Engineer: The target is an SRPBCC domain-containing protein from Arthrobacter.

Target sequence: MGNISETLYRTLIACPSERVWAELTATGVPRPWMWDSTLSGPLSEGSTYTMAYDGEDLISGTVLAVEQPVRLALTFNPQWNGTVATESPGVLEYTLEHAGEGCELTVRITGLYGASAISVDHDTPGIYAGLKAMLESFPVA

Starting minibinder: NRLDDEALFDPDDELAREVGRRVREYLIERGYRPLSFRERVALLMLRRFIRDYKASNPGADSSDVDLVYRLFIDFFRDFVARLQ

Co-folded model of the target and the binder:
């Protein structure tokens, strides 16, 4: 796979970027688009974060940049199985751009290799298509 | 702290132990691989379900194993199959 160190996914969401940002950065609550995992931590530059389910960390890292509501960059340490947990961390970056009354979300994950890179590349489209579907549903959240 | 095929389920809980054993056997029979993120979450969802089931059914024990296992396997296949 020529892009083992990079996954790139871009989608247009019919939702203001501020609402997309709020969902991407929601902490302390299960996030349905991320299979009900919970993001924890203050999400300030230099702080640590975890993404967990039922008390088990699935991903952890540190916050590299917070430019609300346009850019969030995090280190990315996979932990959901023993193989990925031994592999080097990468970087996850969200970039949000206004697109009419909507938002163009770019998801970029770099620096991973091995099982982590393959898993992330495989799963990323479905995850963020789910985010789009949730935000575009008629009921507001 | 390991989430592969470790004792994710409480060994002192008869229901959790026996359901966990059957689920492990199911995964092995299907050509077990390191669990994907989605598969790991599904197992954690089962652990949570067992906890909630026992809270709602204080007498739950090994006689409930077949029911809980069947419900999980049906859920697991749908959940990891990416029904999009």
């Amino acid at each position: 796979m020529g892009n083992i160190s990079e996954t790139l996914y871009r989608t247009l969401i019919a939702c203001p970027s501020e609402r997309v940002w709020a969902e991407l950065t929601a902490t302390g609550v299960p996030r349905p688009w991320m299979w009900d995992s919970t993001l924890s931590g203050p999400l300030s530059e230099g702080s640590t974060y975890t993404m967990a389910y039922d008390g088990e960390d699935l991903i952890s890292g540190t916050v590299l940049a917070v430019e609300q509501p346009v850019r969030l960059a995090l280190t990315f340490n996979p932990q959901w199985n023993g193989t990925v947990a031994t592999e080097s961390p990468g970087v996850l970056e969200y970039t949000l751009e206004h697109a009419g009354e909507g938002c163009e979300l770019t998801v970029r994950i770099t620096g991973l290799y091995g099982a982590s890179a393959i898993s992330v590349d495989h799963d990323t489209p479905g995850i963020y298509a789910g985010l789009k579907a949730m935000l575009e549903s008629f009921p507001v959240a | 702290n390991r989430l592969d095929d470790e004792a994710l389920f409480d060994p002192d809980d008869e229901l959790a132990r026996e359901v966990g054993r059957r689920v492990r056997e199911y995964l092995i029979e299907r050509g077990y691989r390191p669990l994907s993120f989605r598969e790991r979450v599904a197992l954690l969802m089962l652990r949570r379900f067992i906890r909630d089931y026992k809270a709602s059914n204080p007498g739950a024990d090994s006689s409930d194993v077949d029911l809980v296992y069947r419900l999980f396997i049906d859920f697991f296949r749908d959940f990891v199959a990416r029904l999009q």

Analyst: Every structure and every effect on binding here comes from computation, not experiment.

Engineer: What does K54->R do, in the binder's second helix?

Analyst: It is predicted to leave binding about the same. Neither lysine nor arginine holds a contact with the target there. Binder R48 stops resting on target Y53, at no evident cost. The starting design remains the current lead.

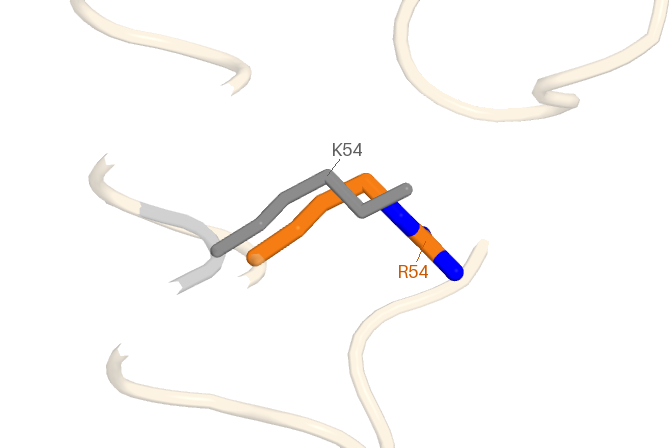
Binder K54->R, with the old side chain gray and the new one orange; target residues, blue in the close-ups, are too distant to appear here. These views use one predicted model apiece and draw its polar contacts as dashes; some don't hold up in repeat predictions, and the text doesn't count them.

Engineer: And F37->L with L44->W, both in that helix?

Analyst: The pair is predicted to weaken binding greatly, and is dropped. In the current lead, binder F37 nestles among target M34, W35, L58, I59 and W80, while binder L44 lies against target Y53 and E56. The mutant cannot be placed reliably on the target, so there are no new contacts to show which replacement is responsible.

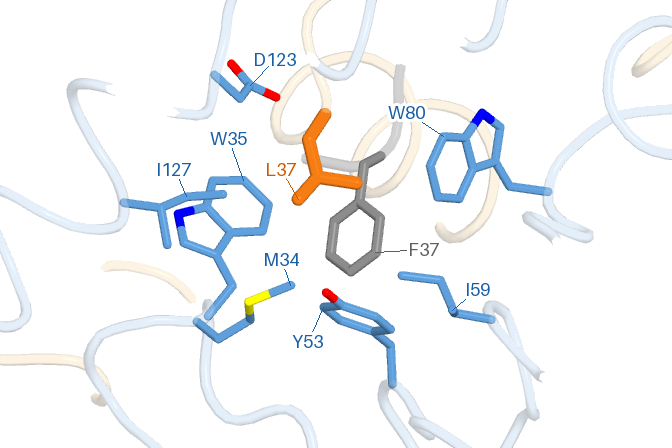
Binder F37->L, with target M34, W35, I59 and W80.

Engineer: What about R33->Q, in the loop before that helix?

Analyst: Predicted binding hardly moves. Neither side chain engages the target consistently, which may be why the charge is dispensable. The current lead stays.

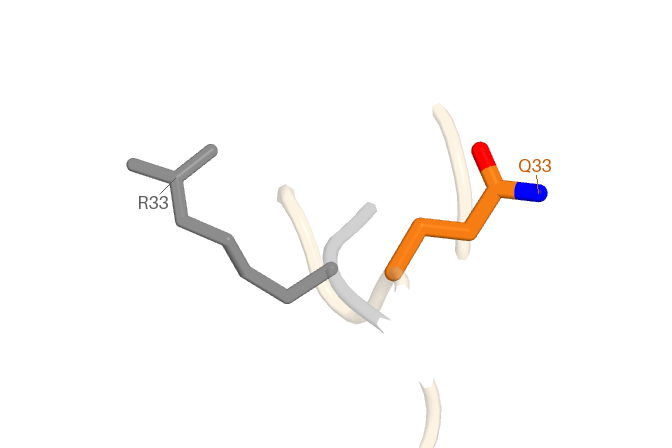
Binder R33->Q, with no target residue near enough to draw.

Engineer: How does R2->L, near the N-terminus, fare with F37->L?

Analyst: This mutant is predicted to strengthen binding and becomes the current lead. Binder position 2 has no stable contact before or after. The smaller L37 keeps target W35, L58 and W80, gives up M34 and I59, and adds a backbone hydrogen bond to target S119. The binder's L35 backbone also bonds to target W80, and binder V41 reaches target W35. Leucine may let the helix settle differently, though the two replacements are not separated here. The result also casts suspicion on L44->W in the earlier pair.

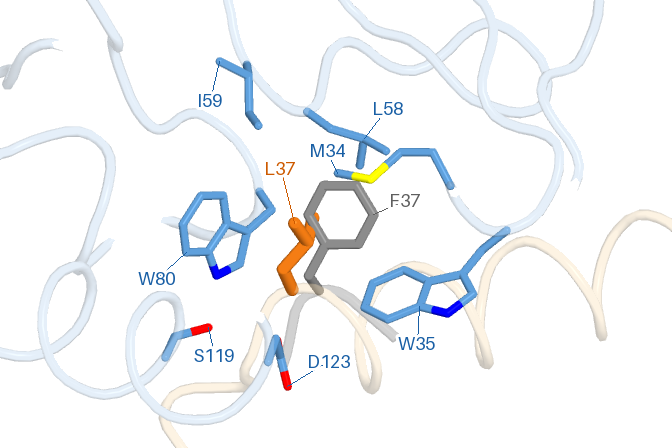
Binder F37->L, with target W35, L58, W80 and S119.

Engineer: What comes of R38->W in the second helix and F79->Y in the third?

Analyst: Together they make no appreciable difference to predicted binding, and neither is kept. Binder W38 still touches target W35 but loses arginine's salt bridge to target D123. Binder Y79, with its added hydroxyl, gains a hydrogen bond to the backbone of target D36. The loss and gain may cancel.

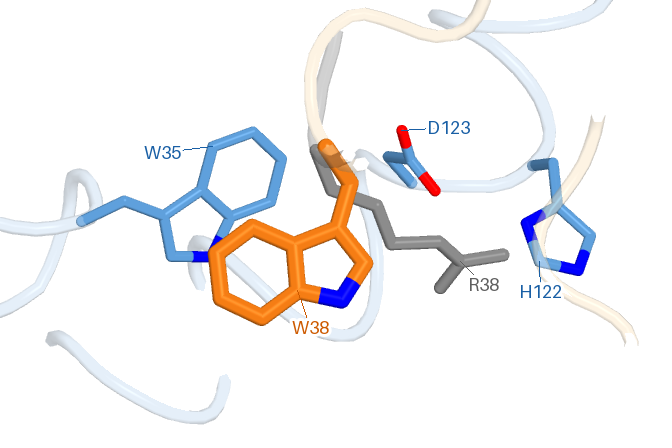
Binder R38->W, with target W35, H122 and D123.

Engineer: And L37->F alone?

Analyst: That is predicted to weaken binding, so L37 stays. The ring regains target M34 and I59, but the backbone bond to target S119 disappears. So do the hydrogen bonds from binder L35 and R40 to target W80, and the salt bridge from binder R38 to target D123. In this setting, the extra bulk seems to cost more in polar contacts than it earns in packing.

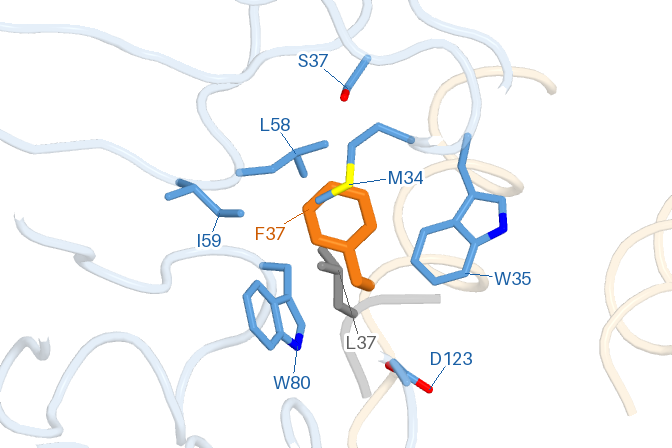
Binder L37->F, with target M34, W35, L58, I59 and W80.

Engineer: What happens with L37->D and R40->M, a helical turn apart?

Analyst: They are predicted to weaken binding severely, and both are discarded. Binder D37 keeps only target W80 from leucine's packing partners and lies near the negative target D123. Binder M40 still touches W80 but lacks arginine's hydrogen bond to its backbone, and the binder shifts. A carboxylate in a greasy pocket beside a like charge is a plausible cause, though M40 may contribute.

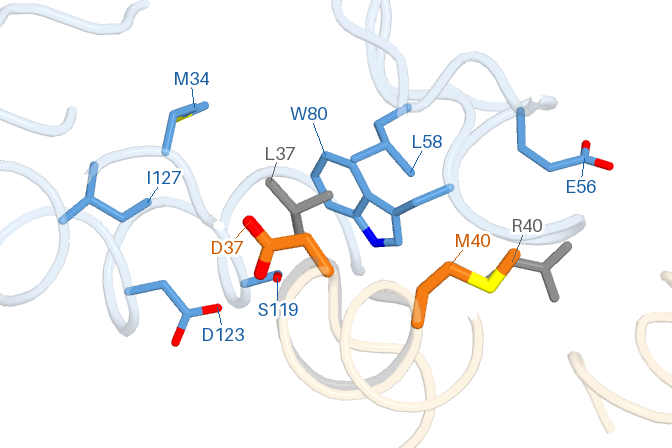
Binder L37->D and R40->M, with target L58, W80 and D123.

Engineer: How about L37->F with Y53->R, further along the binder's second helix?

Analyst: Binding is predicted to weaken, so the current lead stands. Binder position 53 has no lasting contact either way. F37 again reaches target M34 and I59, while the hydrogen bonds to target S119 and W80 go. The resemblance to L37->F alone suggests the ring is responsible.

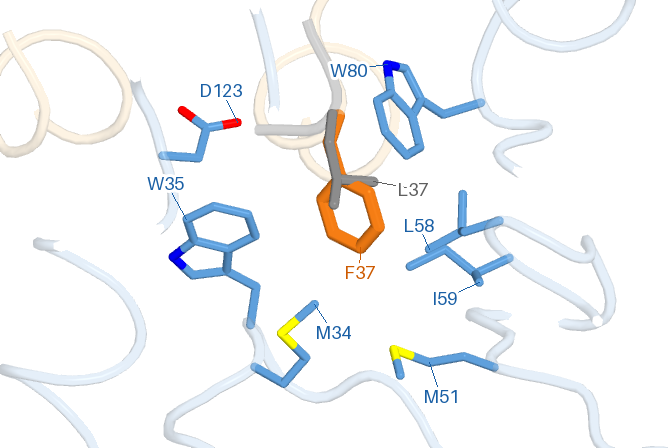
Binder L37->F, with target M34, W35, I59 and W80.

Engineer: What do S36->Q, just before the second helix, and F79->K do?

Analyst: They leave predicted binding about level and are not carried forward. Binder Q36 rests on target S119, which serine only grazed. Binder position 79 trades aromatic packing on target W35 for a salt bridge to target D36, and the binder moves. It may be an even exchange.

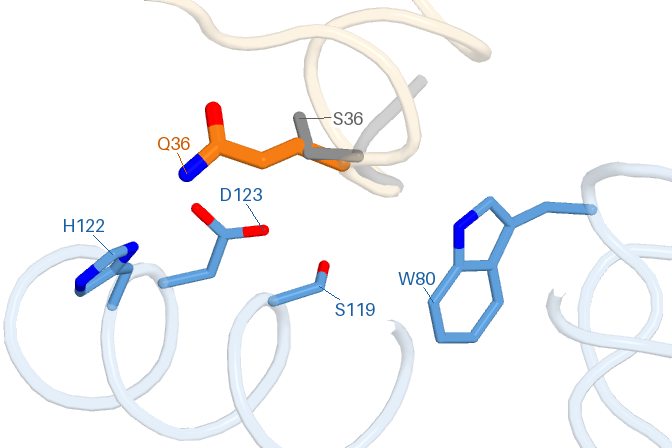
Binder S36->Q, with target W80, S119, H122 and D123.

Engineer: And R51->K in the second helix, with L83->K in the third?

Analyst: No real change in binding is predicted, so neither is adopted. Binder K51 keeps the salt bridge to target D54, suggesting that either positive side chain serves. Binder K83 leans on target H122, which leucine only brushed, without evident benefit.

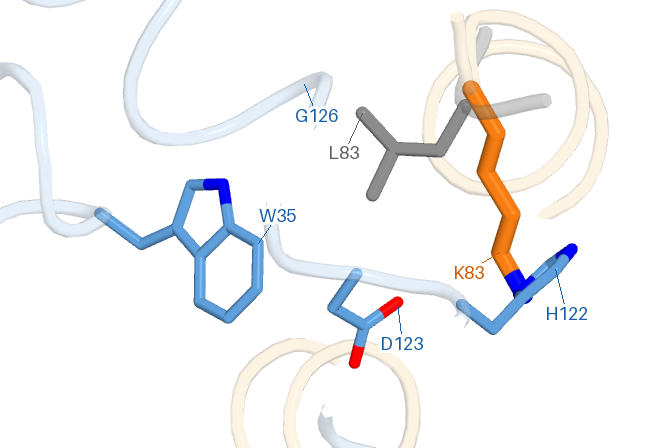
Binder L83->K, with target W35, H122, D123 and G126.

Engineer: What about V41->T, within the second helix?

Analyst: This replacement is predicted to strengthen binding, and it joins the current lead. Valine touched target W35, while threonine also reaches target Y53. The binder shifts, bringing its Y32 onto target W35 and its R33 onto target H122. Binder L37 leaves W35, and its backbone now bonds to target D123. Threonine is about valine's size but more polar, and the gain may come from this reseating, since no hydrogen bond from its hydroxyl to the target appears.

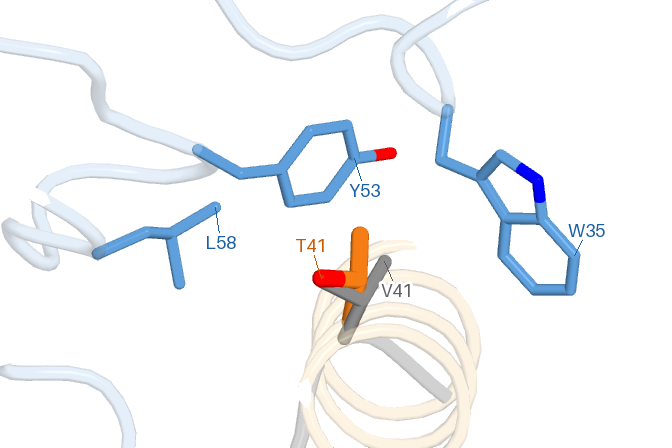
Binder V41->T, with target W35, Y53 and L58.

Engineer: How does L35->R fare, in the loop before that helix?

Analyst: Predicted binding holds steady, and leucine stays. Binder R35 keeps the backbone bonds to target W80 and N81, lies against N81 and adds a hydrogen bond to target T83. However, binder L37 and R38 lose their backbone bonds to target D123, perhaps offsetting that gain.

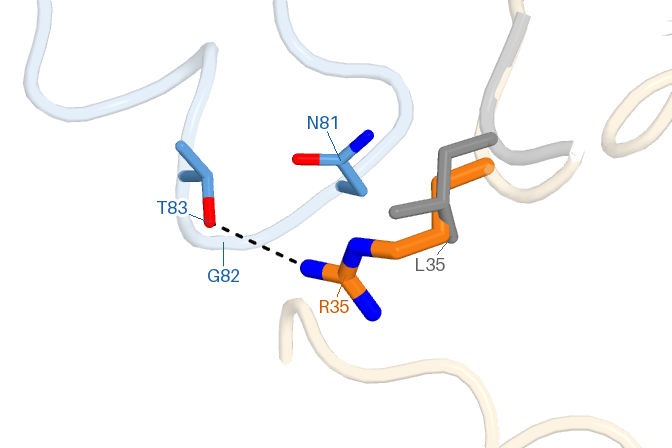
Binder L35->R, with target N81, G82 and T83.

Engineer: And L37->F with Q84->M, at the C-terminus?

Analyst: The mutant is predicted to strengthen binding and takes over as the current lead. Binder L37 touched target L58 and W80. F37 adds target M34, W35, I59 and I127, and its backbone bonds to both S119 and D123. Binder T41 also reaches target L58, while binder position 84 only skims target A133 before and after.

Engineer: Why would phenylalanine behave differently now?

Analyst: Possibly the seating that came with T41 accommodates the ring without sacrificing backbone bonds. That is an inference, and a contribution from M84 cannot be excluded.

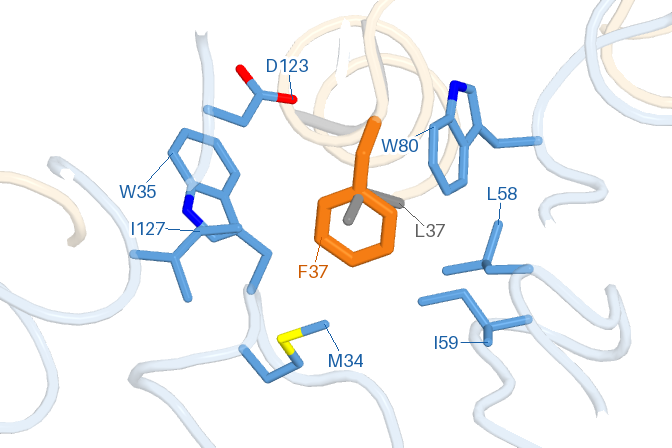
Binder L37->F, with target M34, W35, L58, I59, W80 and I127.

Engineer: What does M45->W do, midway along the second helix?

Analyst: It is predicted to weaken binding sharply, so methionine stays. Binder M45 spans target W35 and Y53, whereas tryptophan touches only Y53. The binder shifts, and its N-terminal residues lose contacts with target G82 and E56. The rigid double ring is probably too bulky for a space that flexible methionine fits.

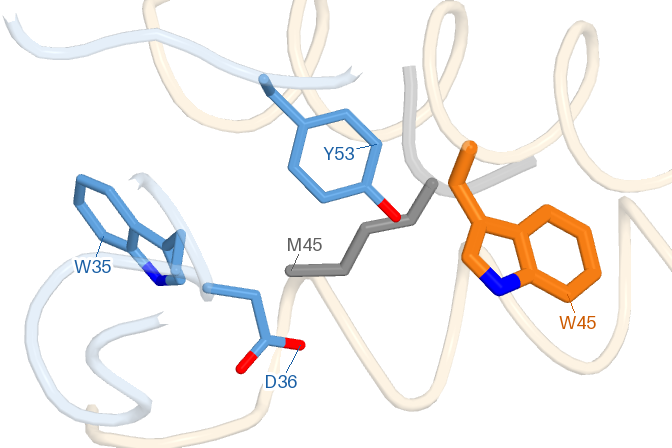
Binder M45->W, with target W35, D36 and Y53.

Engineer: How about L2->N with T41->A?

Analyst: Binding is predicted to stay much the same, and the current lead is retained. Binder N2 loses leucine's contact with target E56. Binder A41 keeps target W35 but not Y53 or L58, while binder L44 picks up L58. This suggests threonine's hydroxyl is not essential.

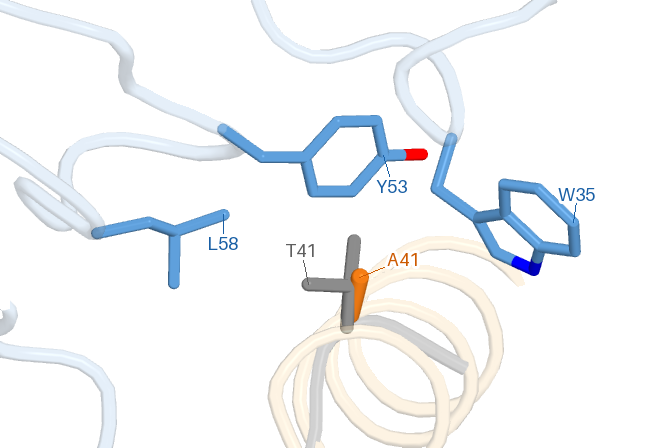
Binder T41->A, with target W35, Y53 and L58.

Engineer: And the loop replacements L3->K and R33->V?

Analyst: Their predicted effect on binding is negligible, so they are left out. Binder position 3 moves from target E56 and W80 to N81, G82 and A85, with a hydrogen bond between its backbone and that of G82. Binder N1 and D4 meanwhile lose their hold on G82, and binder V33 keeps target H122 but not I118. These loops seem able to exchange contacts at little cost.

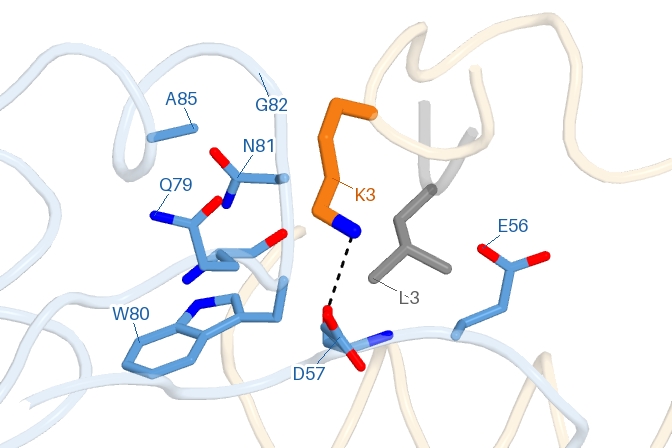
Binder L3->K, with target E56, W80, N81, G82 and A85.

Engineer: Which design comes out best overall?

Analyst: The one carrying R2->L, V41->T and Q84->M, with position 37 back at its original phenylalanine. It is predicted to bind far more strongly than the start, and its interface is modelled with confidence.

Final sequence: NLLDDEALFDPDDELAREVGRRVREYLIERGYRPLSFRERTALLMLRRFIRDYKASNPGADSSDVDLVYRLFIDFFRDFVARLM

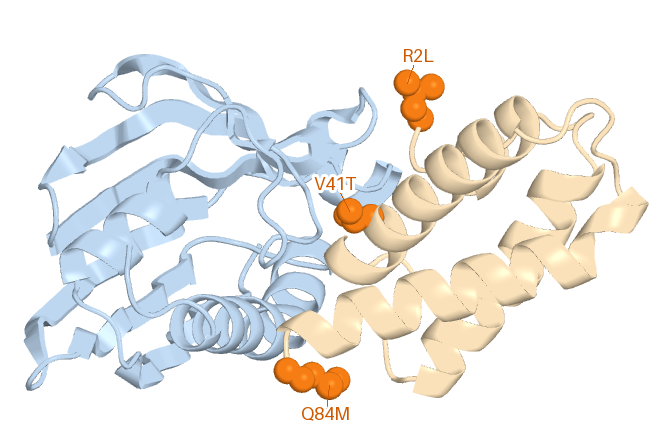
The whole final complex, with the target pale blue, the binder pale orange and the side chains that differ from the start as orange spheres.

Engineer: So what does this target want from a binder?

Analyst: The predictions favor a second helix with a largely hydrophobic face and a positive edge. Binder position 37 needs a hydrophobic side chain for the pocket formed by target M34, W35, L58, I59, W80 and I127. Leucine does better alongside V41, and phenylalanine in the design with T41 and M84. Against target W35 and Y53, the favored binder residues are a small one at 41, threonine or perhaps alanine, and flexible methionine at 45. Binder L44 also covers target Y53, while binder Y32, F76 and F79 gather around target W35.

At the edge, binder R38 pairs with target D123, binder R47 with target D54 and E56, and arginine or lysine at binder 51 with D54. Binder position 35 holds target W80 and N81 through its backbone, and the loop side chains tolerate variety.

The predictions disfavor tryptophan at binder 45. They also argue against tryptophan at 44 and an acid at 37, though each appears only alongside another replacement. Extra packing seems worthwhile only when the surrounding hydrogen bonds survive, so a side chain rejected in one seating can deserve another look after the binder shifts.